Engineer: One phenylalanine on an exposed strand catches my eye on this target, a cyanovirin-N domain-containing protein from the leotiomyceta fungi. A minibinder of 93 residues already sits over it. Here are the two chains.

Target: MQFSFLSFAALLAATSVNATVYLGLRTNYDGHKSQVAWTNGTPEPCSGFTTIVDSDSNPCGRDFYVDGNNGPFRFEGCGGNGLTLFRNGQFNSNCKFQSRTINCNGGAKIAQGWACY

Starting binder: GLEKALKVLKELVKNNPKSKKARKKFEKLMKEYEKLGPEGMDEDEAAYKAMEIIQDIIEENPLSKEDIKLIKKILSFFKLPGPSFFFSDLLNQ

Modelled complex:
């Protein structure tokens, strides 16, 4: 192996399949809305989120990358009996609705909706 | 808007007494509404809290046709597109 244990261990931790992925509606200070994702490894959701769609449109069926994880991820099951998360085209986890309000600097807010474990 | 949605949500929660989580969350939401008033409570936040309560009920109970009617009514009071795509199969029947 040509790289140190610390570098390899840090890389493996960053790619954990146990990462919780969140889906939320971000409203900017001017009222503009977007569907955004982040993870339980995101130090600051207010700045570390990924935009799935730059509007309040349906986020399902859209590929996205989040927190440098090997991806892409995609939400499915909008409209059905429950949201699911796919990674690299394969089922990753079921999602549960867990509302949380995140107040951001500059007047932006994130309304967390779904958490996928 | 919000006041009407919360009145209908109260009825939905009452009709599903086995959903103790939903009842506790509804009571918390009502306390916030009473403290802040309709102008002080963000409508997007209220809608997402209502959707969480609805989802708890859906997961814990078989839904009657009356429950579906109440859910449709609640979600119609919010002007977010989320209800139209997160609950679209339910809302179309």
């Amino acid at each position: 192996m040509q790289f140190s244990f610390l570098s390899f261990a840090a890389l493996l931790a960053a790619t954990s399949v146990n990462a919780t992925v969140y889906l939320g509606l971000r409203t900017n200070y001017d009222g503009h809305k977007s569907q955004v994702a982040w993870t339980n490894g995101t130090p600051e959701p207010c700045s570390g989120f990924t935009t799935i769609v730059d509007s309040d449109s349906n986020p399902c069926g859209r590929d996205f990358y989040v927190d440098g994880n090997n991806g892409p991820f995609r939400f499915e099951g909008c409209g059905g009996n429950g949201l699911t998360l796919f990674r690299n085209g394969q089922f990753n986890s079921n999602c549960k609705f867990q509302s949380r309000t995140i107040n951001c600097n500059g007047g932006a807010k994130i309304a967390q909706g779904w958490a996928c474990y | 808007g919000l006041e009407k949605a919360l009145k209908v949500l109260k009825e939905l929660v009452k009709n599903n007494p086995k959903s103790k989580k939903a009842r506790k969350k509804f009571e918390k939401l009502m306390k916030e509404y009473e403290k802040l008033g309709p102008e002080g409570m963000d409508e997007d936040e209220a809608a997402y809290k209502a959707m969480e309560i609805i989802q708890d009920i859906i997961e814990e109970n078989p839904l009657s046709k009356e429950d579906i009617k109440l859910i449709k009514k609640i979600l119609s009071f919010f002007k977010l597109p989320g209800p139209s795509f997160f609950f679209s199969d339910l809302l179309n029947q």

What holds them together at the outset?

Analyst: That phenylalanine is the target's Phe97. The binder's helix 3 lies across it, with Tyr48, Met51, Glu52 and Gln55 all packing there. Tyr48 also reaches the target's Leu25, Ala111, Gln112 and Gly113. Around this patch the charges pair up: binder Asp42 and Glu45 with the target's Lys109, Asp44 with Lys33, and Glu59 with Lys96. On helix 5, Phe85 packs on the target's Ser57, Asn58 and Pro59, while Phe86 packs on Leu23, Pro59, Cys78 and Trp114. The backbones of Phe85 and Asp89 both hydrogen-bond with the backbone of Gly79.

Engineer: How far can I trust the verdicts?

Analyst: Structures and outcomes alike are computed, and nothing here has been measured at the bench. Each design edits the baseline, which is replaced only when a design is predicted to bind better.

Engineer: Start with G82S, near the beginning of the binder's helix 5. Glycine has no side chain, so this adds a small polar one.

Analyst: Predicted binding is reduced, and the baseline stays. Gly82 has no steady contact with the target, and Ser82 makes only a glancing one with Gln35. Nearby, Tyr48 loses its packing on Leu25, while Gln55 and Ser88 gain hydrogen bonds to the target's backbone. The contacts point both ways and don't explain the drop.

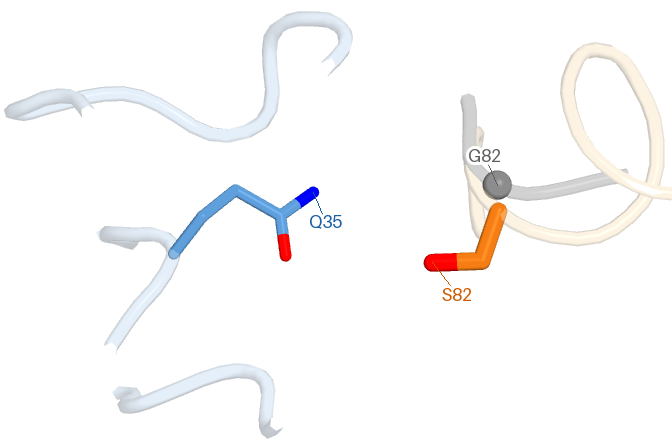
Close-up of G82S, with the old side chain in gray, the new one in orange and the target's Gln35 in blue. These views use one predicted model apiece and draw its polar contacts as dashes; the text counts only contacts that most of the models share.

Engineer: Now three edits together: Y48S and M51Y on helix 3, with D89Q on helix 5.

Analyst: This is a much poorer predicted binder, so none of the three is kept. In the baseline, Tyr48 covers a broad patch around Phe97 and Gly113, Met51 packs on Phe97, and Asp89 sits against Gly79. With the edits, the prediction no longer settles on a reliable placement, so the new contacts can't be read. Serine is far smaller than tyrosine, which probably leaves that patch poorly filled, but the three effects can't be separated.

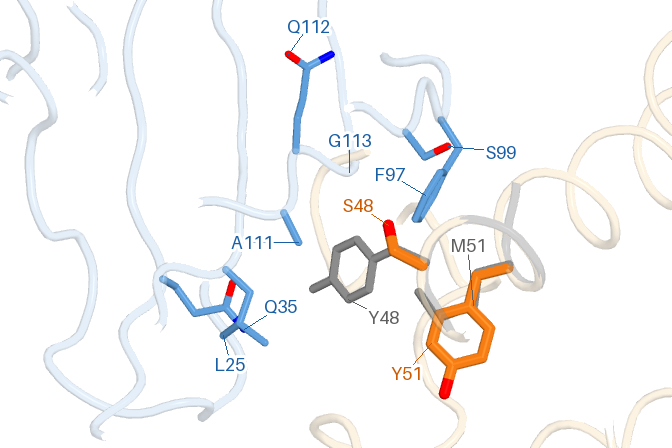
Close-up of Y48S and M51Y laid onto the earlier design's pose, with the target's Leu25, Gln35, Phe97, Ser99, Ala111, Gln112 and Gly113.

Engineer: What about V8A, on helix 1?

Analyst: Predicted binding is essentially unchanged, and the baseline stays. Neither Val8 nor Ala8 has a steady contact with the target. Trimming a side chain that lies away from the interface would be expected to matter little.

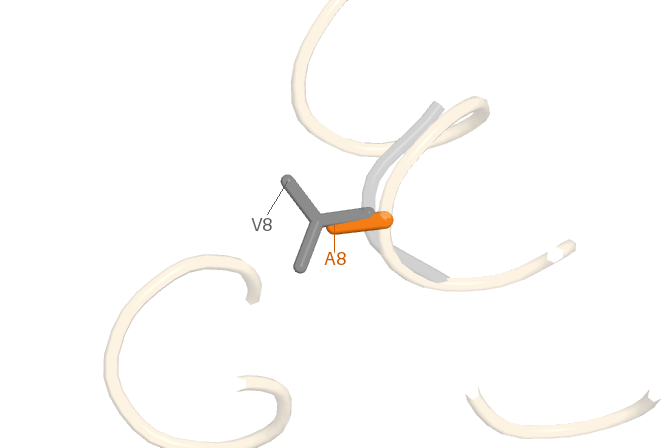
Close-up of V8A, where no target residue is near enough to be drawn.

Engineer: D44F puts a large aromatic ring on helix 3 in place of an acid.

Analyst: It makes a much poorer predicted binder, and Asp44 stays. That aspartate forms a salt bridge with the target's Lys33. Phe44 packs on Lys33 and Leu25 instead, while Leu80 loses its packing on both of those residues. The likely reason is charge: a phenylalanine can touch a lysine but can't neutralize it.

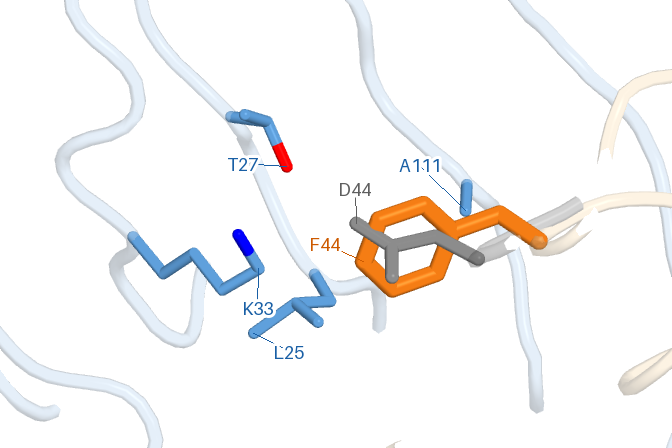
Close-up of D44F, with the target's Leu25, Thr27, Lys33 and Ala111.

Engineer: Next, a pair: F77Y on helix 4 and L80N in the loop just after it.

Analyst: Predicted binding is improved, so both edits carry forward into a new baseline. Residue 77 has no steady target contact before or after. Leu80 packs on Leu25 and Lys33, whereas Asn80 only grazes Leu25. On helix 3, Glu45 moves its packing from Thr101 to Arg100, Lys49 gains packing on Ser99, and Tyr48 gives up Leu25 and Phe97. A polar asparagine may suit this thinly covered edge better than leucine, but the two edits aren't separated.

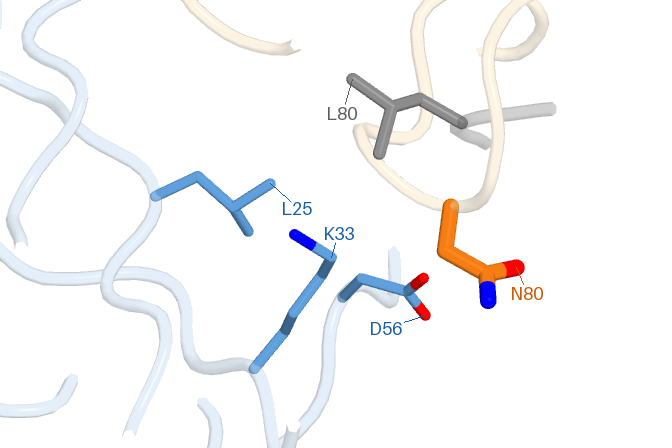
Close-up of L80N, with the target's Leu25, Lys33 and Asp56.

Engineer: D89T, near the end of helix 5?

Analyst: Predicted binding is strongly reduced, and Asp89 remains. Its backbone hydrogen-bonds with that of Gly79, and it packs on the same glycine. Thr89 instead uses its side chain to hydrogen-bond to the backbone of the target's Gly77, Gly79 and Gly80, and packs on the target's Gly82, Leu83 and Trp114. The whole binder shifts, and Phe86 loses a backbone bond with Cys78. Threonine lacks aspartate's negative charge, which may matter, though the new contacts alone look respectable.

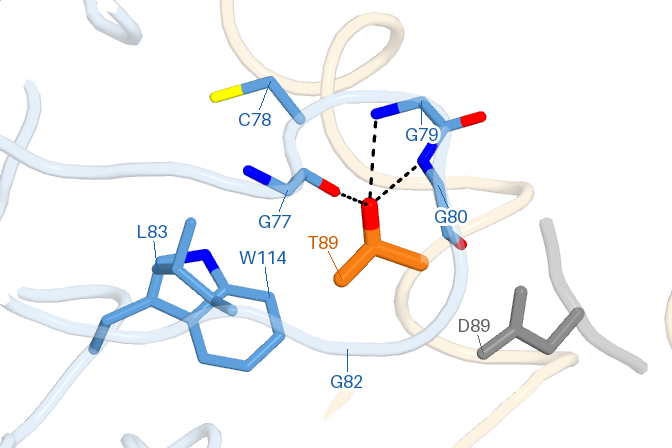
Close-up of D89T, the old binder laid onto the new pose, with the target's Gly77, Cys78, Gly79, Gly80, Gly82, Leu83 and Trp114.

Engineer: Then Y48L together with N80K.

Analyst: Another much poorer predicted binder, and the baseline is kept. Tyr48 packs on Ala111, Gln112 and Gly113; Leu48 leaves all of them for Phe97. Lys80 only brushes Asp56, where Asn80 had brushed Leu25. The pose shifts, and Asp42 loses its salt bridge with Lys109 while Glu45 gains one. Leucine has neither the ring nor the hydroxyl of tyrosine, a plausible cost, but here the two edits are mixed.

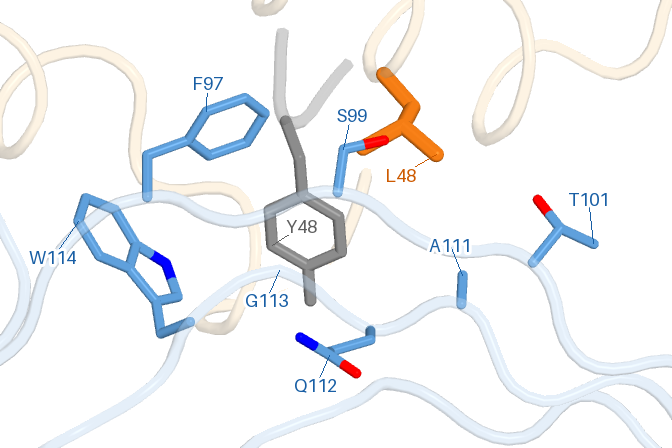
Close-up of Y48L, with the target's Phe97, Ser99, Thr101, Ala111, Gln112, Gly113 and Trp114.

Engineer: And N80K by itself?

Analyst: Predicted binding is reduced, though less than for the pair, so Y48L probably adds a cost of its own. Asn80 stays. Lys80 again just grazes Asp56; the charges are opposite, yet no salt bridge is modelled. Elsewhere, Lys49 loses Ser99 and Asp89 loses its packing on Gly79. The long charged chain seems to gain too little to pay for those losses.

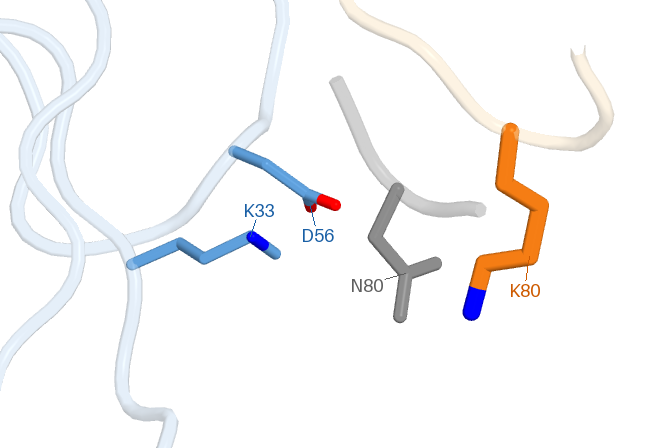
Close-up of N80K, with the target's Lys33 and Asp56.

Engineer: Try E52D on helix 3 with N80L, which restores the original leucine in the loop.

Analyst: The result is a poorer predicted binder, and neither edit is kept. Glu52 packs on Phe97. Asp52 does too, and adds packing and hydrogen bonds to Ser99, including one to its backbone. Leu80, however, finds no steady contact, and Lys49 loses Ser99. The loss may come from the greasy leucine at the edge, but the edits came together, and the extra bonds at position 52 clearly don't rescue the design.

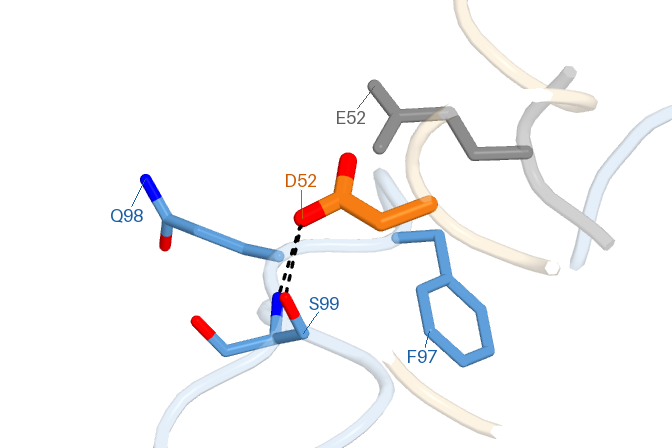
Close-up of E52D, with the target's Phe97, Gln98 and Ser99.

Engineer: P83A sits early in helix 5.

Analyst: Predicted binding is improved by this single edit, so Ala83 joins the baseline. Neither Pro83 nor Ala83 has a steady contact with the target. Pro81 gains packing on Leu25, while Lys49 loses Ser99. Those small changes don't really account for the gain.

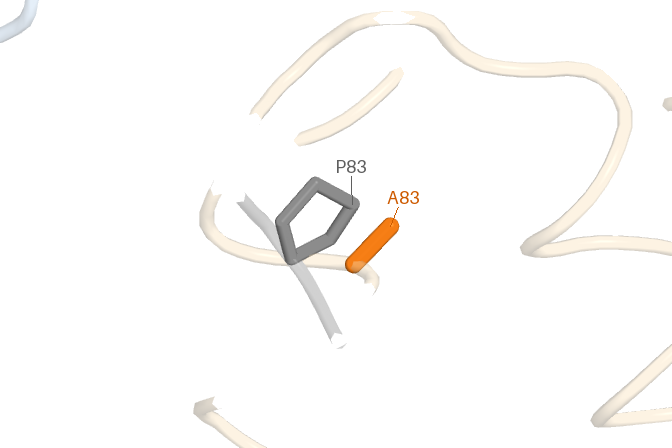
Close-up of P83A, where no target residue is near enough to be drawn.

Engineer: Two neighbors on helix 5 now: F85Y and F86M.

Analyst: Predicted binding is about the same, so the baseline keeps both phenylalanines. Tyr85 packs on Asn58, Pro59 and Cys78 just as Phe85 does, and its backbone gains a bond with Gly79. Met86 still packs on Trp114 and keeps its backbone bond with Gly80, but loses Cys78. Tyrosine is still aromatic and methionine still greasy, which probably explains why the pair is tolerated.

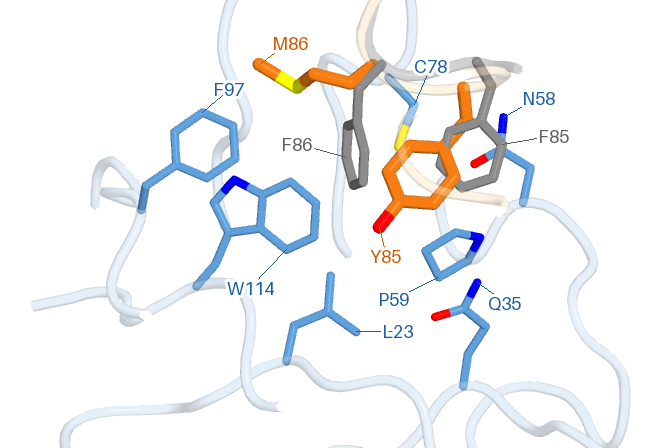
Close-up of F85Y and F86M, with the target's Leu23, Gln35, Asn58, Pro59, Cys78, Phe97 and Trp114.

Engineer: Back to position 89, with D89A?

Analyst: It is a poorer predicted binder, and Asp89 stays. The aspartate's backbone bond and packing at Gly79 both disappear, and Ala89 packs on the target's Gly82 and Trp114. Further off, Asp42 loses its salt bridge with Lys109, and Pro81 lets go of Leu25. Alanine is small and uncharged, so it may simply anchor this end of the helix less well.

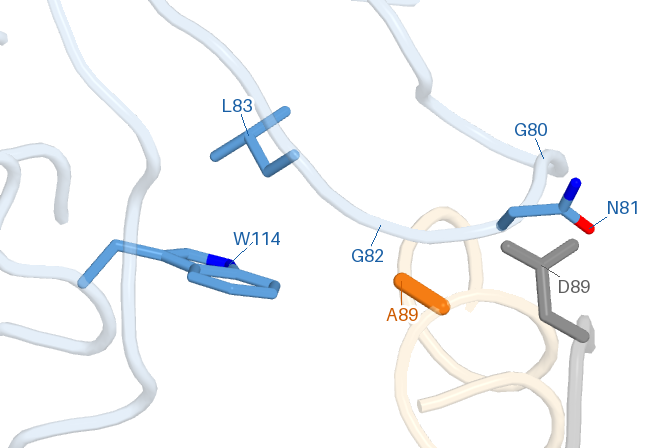
Close-up of D89A, the old binder laid onto the new pose, with the target's Gly80, Asn81, Gly82, Leu83 and Trp114.

Engineer: Y48M with D89Q?

Analyst: Predicted binding drops sharply, and the baseline holds. Tyr48 packs on Ala111, Gln112 and Gly113, and Asp89 sits on Gly79; once both are changed, the model gives no dependable placement to compare. Methionine is greasy but not aromatic, and glutamine is uncharged. Either could be at fault.

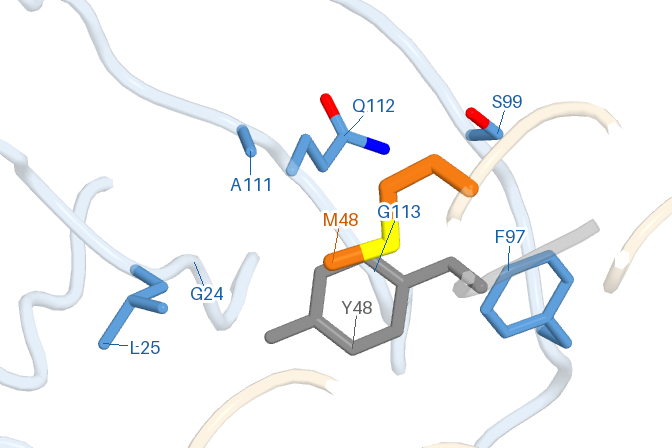
Close-up of Y48M, with the target's Gly24, Leu25, Phe97, Ser99, Ala111, Gln112 and Gly113.

Engineer: E52Y would set an aromatic ring near Phe97.

Analyst: That single edit gives a much poorer predicted binder, so Glu52 stays. The glutamate packs on Phe97, but with Tyr52 the prediction can't place the binder reliably. Tyrosine is bulkier and carries no charge; either could be the problem, and the contacts can't say which.

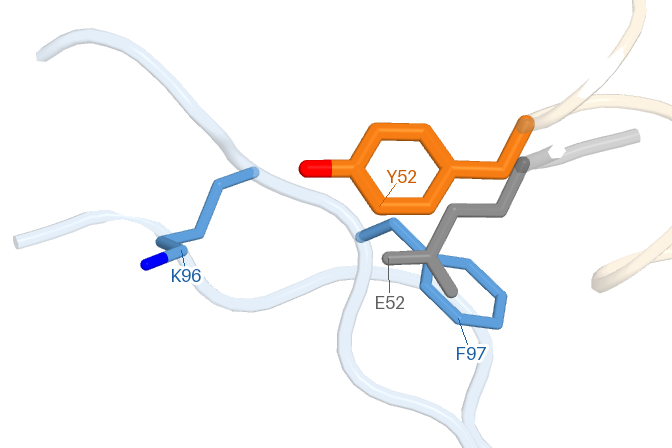
Close-up of E52Y, with the target's Lys96 and Phe97.

Engineer: Three edits again: N15A on helix 1, E59D on helix 3, and G82S on helix 5, now beside Ala83.

Analyst: Predicted binding is improved, and all three edits enter the baseline. Residues 15 and 59 have no steady target contact before or after. Ser82 now packs on Trp114, and Tyr48 and Met51 reach that tryptophan too. In exchange, Phe86 and Ser88 each lose a backbone bond, with Cys78 and Gly79. Fuller cover over a large aromatic residue may explain the gain, but no single edit can claim it.

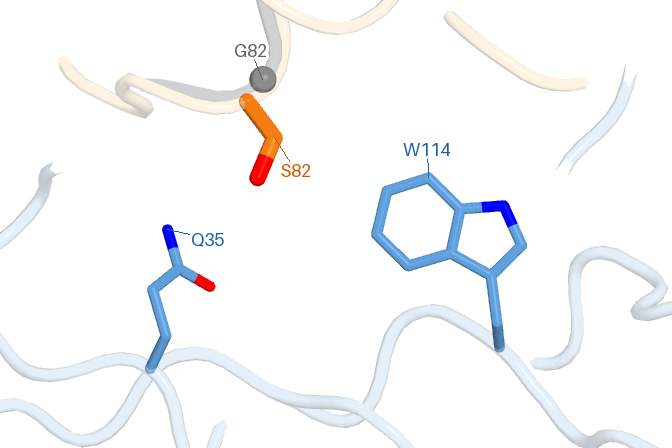
Close-up of G82S, with the target's Gln35 and Trp114.

Engineer: Y48W, F85H and F86V, all at once?

Analyst: This is a much poorer predicted binder, and the baseline stays. Trp48 keeps Ala111, Gly113 and Trp114, adds Phe97, and hydrogen-bonds to the backbone of Ala111. His85 bonds to the backbone of Asp56 and Asn58 but loses Pro59 and Cys78. Val86 keeps Trp114 but drops Leu83 and Phe97. Valine is much smaller than phenylalanine, so thinner cover on helix 5 is one likely cost, though the shares can't be divided.

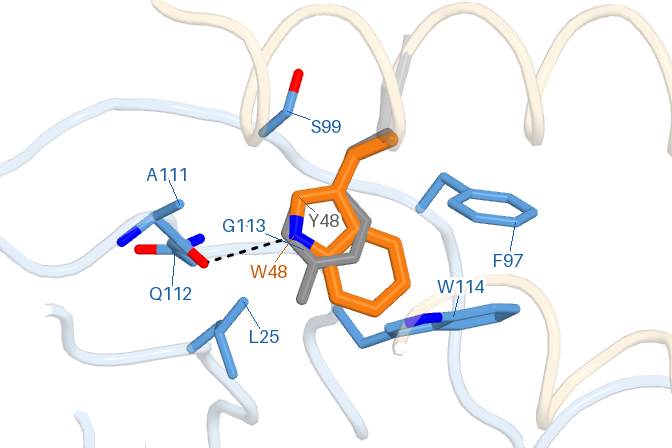
Close-up of Y48W, with the target's Leu25, Phe97, Ser99, Ala111, Gln112, Gly113 and Trp114.

Engineer: And S82R, F86L and D89E, all on helix 5?

Analyst: Predicted binding is strongly reduced, so none is kept. Ser82 packs on Trp114; Arg82 leaves it for Leu25 and a salt bridge with Asp56. Leu86 holds Trp114 but loses Leu83 and Phe97. Glu89 hydrogen-bonds to the backbone of several loop residues, from Gly79 to Leu83. Yet the binder shifts, and Asp42 trades Lys109 for Lys33. Larger side chains at 82 and 89 may be forcing that move, though the edits can't be told apart.

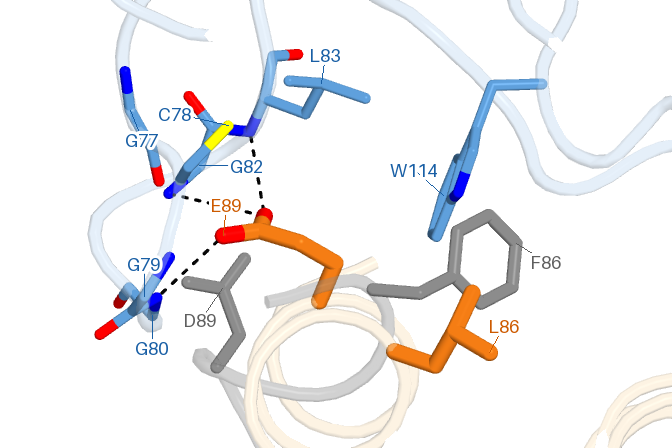
Close-up of D89E and F86L, the old binder laid onto the new pose, with the target's Gly77, Cys78, Gly79, Gly80, Gly82, Leu83 and Trp114.

Engineer: Where does that leave the binder?

Analyst: The best design is the baseline carrying N15A, E59D, F77Y, L80N, G82S and P83A. Its predicted binding is strongly improved over the start.

Final binder: GLEKALKVLKELVKANPKSKKARKKFEKLMKEYEKLGPEGMDEDEAAYKAMEIIQDIIDENPLSKEDIKLIKKILSYFKNPSASFFFSDLLNQ

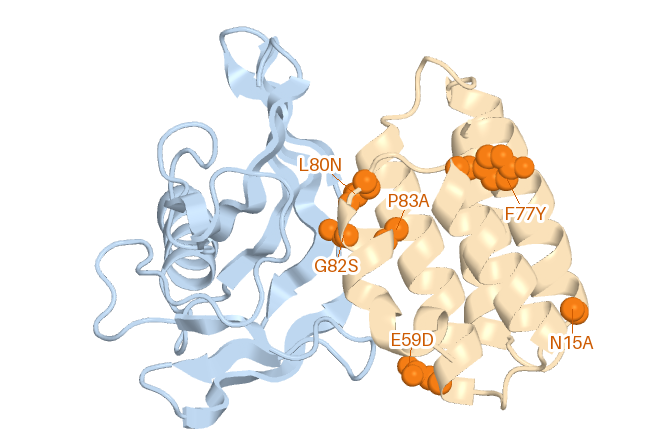
The whole final complex, target in pale blue and binder in pale orange, with the side chains that differ from the start as orange spheres.

Engineer: So what does this target want from a binder?

Analyst: The predictions favor a tyrosine at 48, against Ala111, Gln112, Gly113 and Trp114. Serine, leucine, methionine and tryptophan there all appear in strongly reduced designs, though never alone. They favor an acid at 44 facing Lys33, since phenylalanine alone costs a great deal. Asp42 and Glu45, beside Lys109 and Thr101, look useful but are never edited.

At 52, by Phe97, keep glutamate: tyrosine alone is strongly reduced, and aspartate falls short in a mixed design. At 89, by Gly79, keep aspartate: alanine and threonine each lose alone, and glutamine and glutamate appear only in poor combinations.

Positions 85 and 86 call for large, greasy side chains over Pro59, Cys78 and Trp114. Tyrosine with methionine is tolerated; histidine, valine and leucine occur only in mixed designs that do badly.

At the edge, the predictions favor asparagine at 80 over lysine, and probably over leucine. Alanine at 83 helps by itself. Serine at 82 depends on its surroundings, as it is reduced in the starting binder but part of an improved set later.

What to avoid is losing the acid that faces Lys33, shrinking the aromatic cover, or counting new hydrogen bonds as proof of progress. Several designs here gain them and are still predicted to bind worse.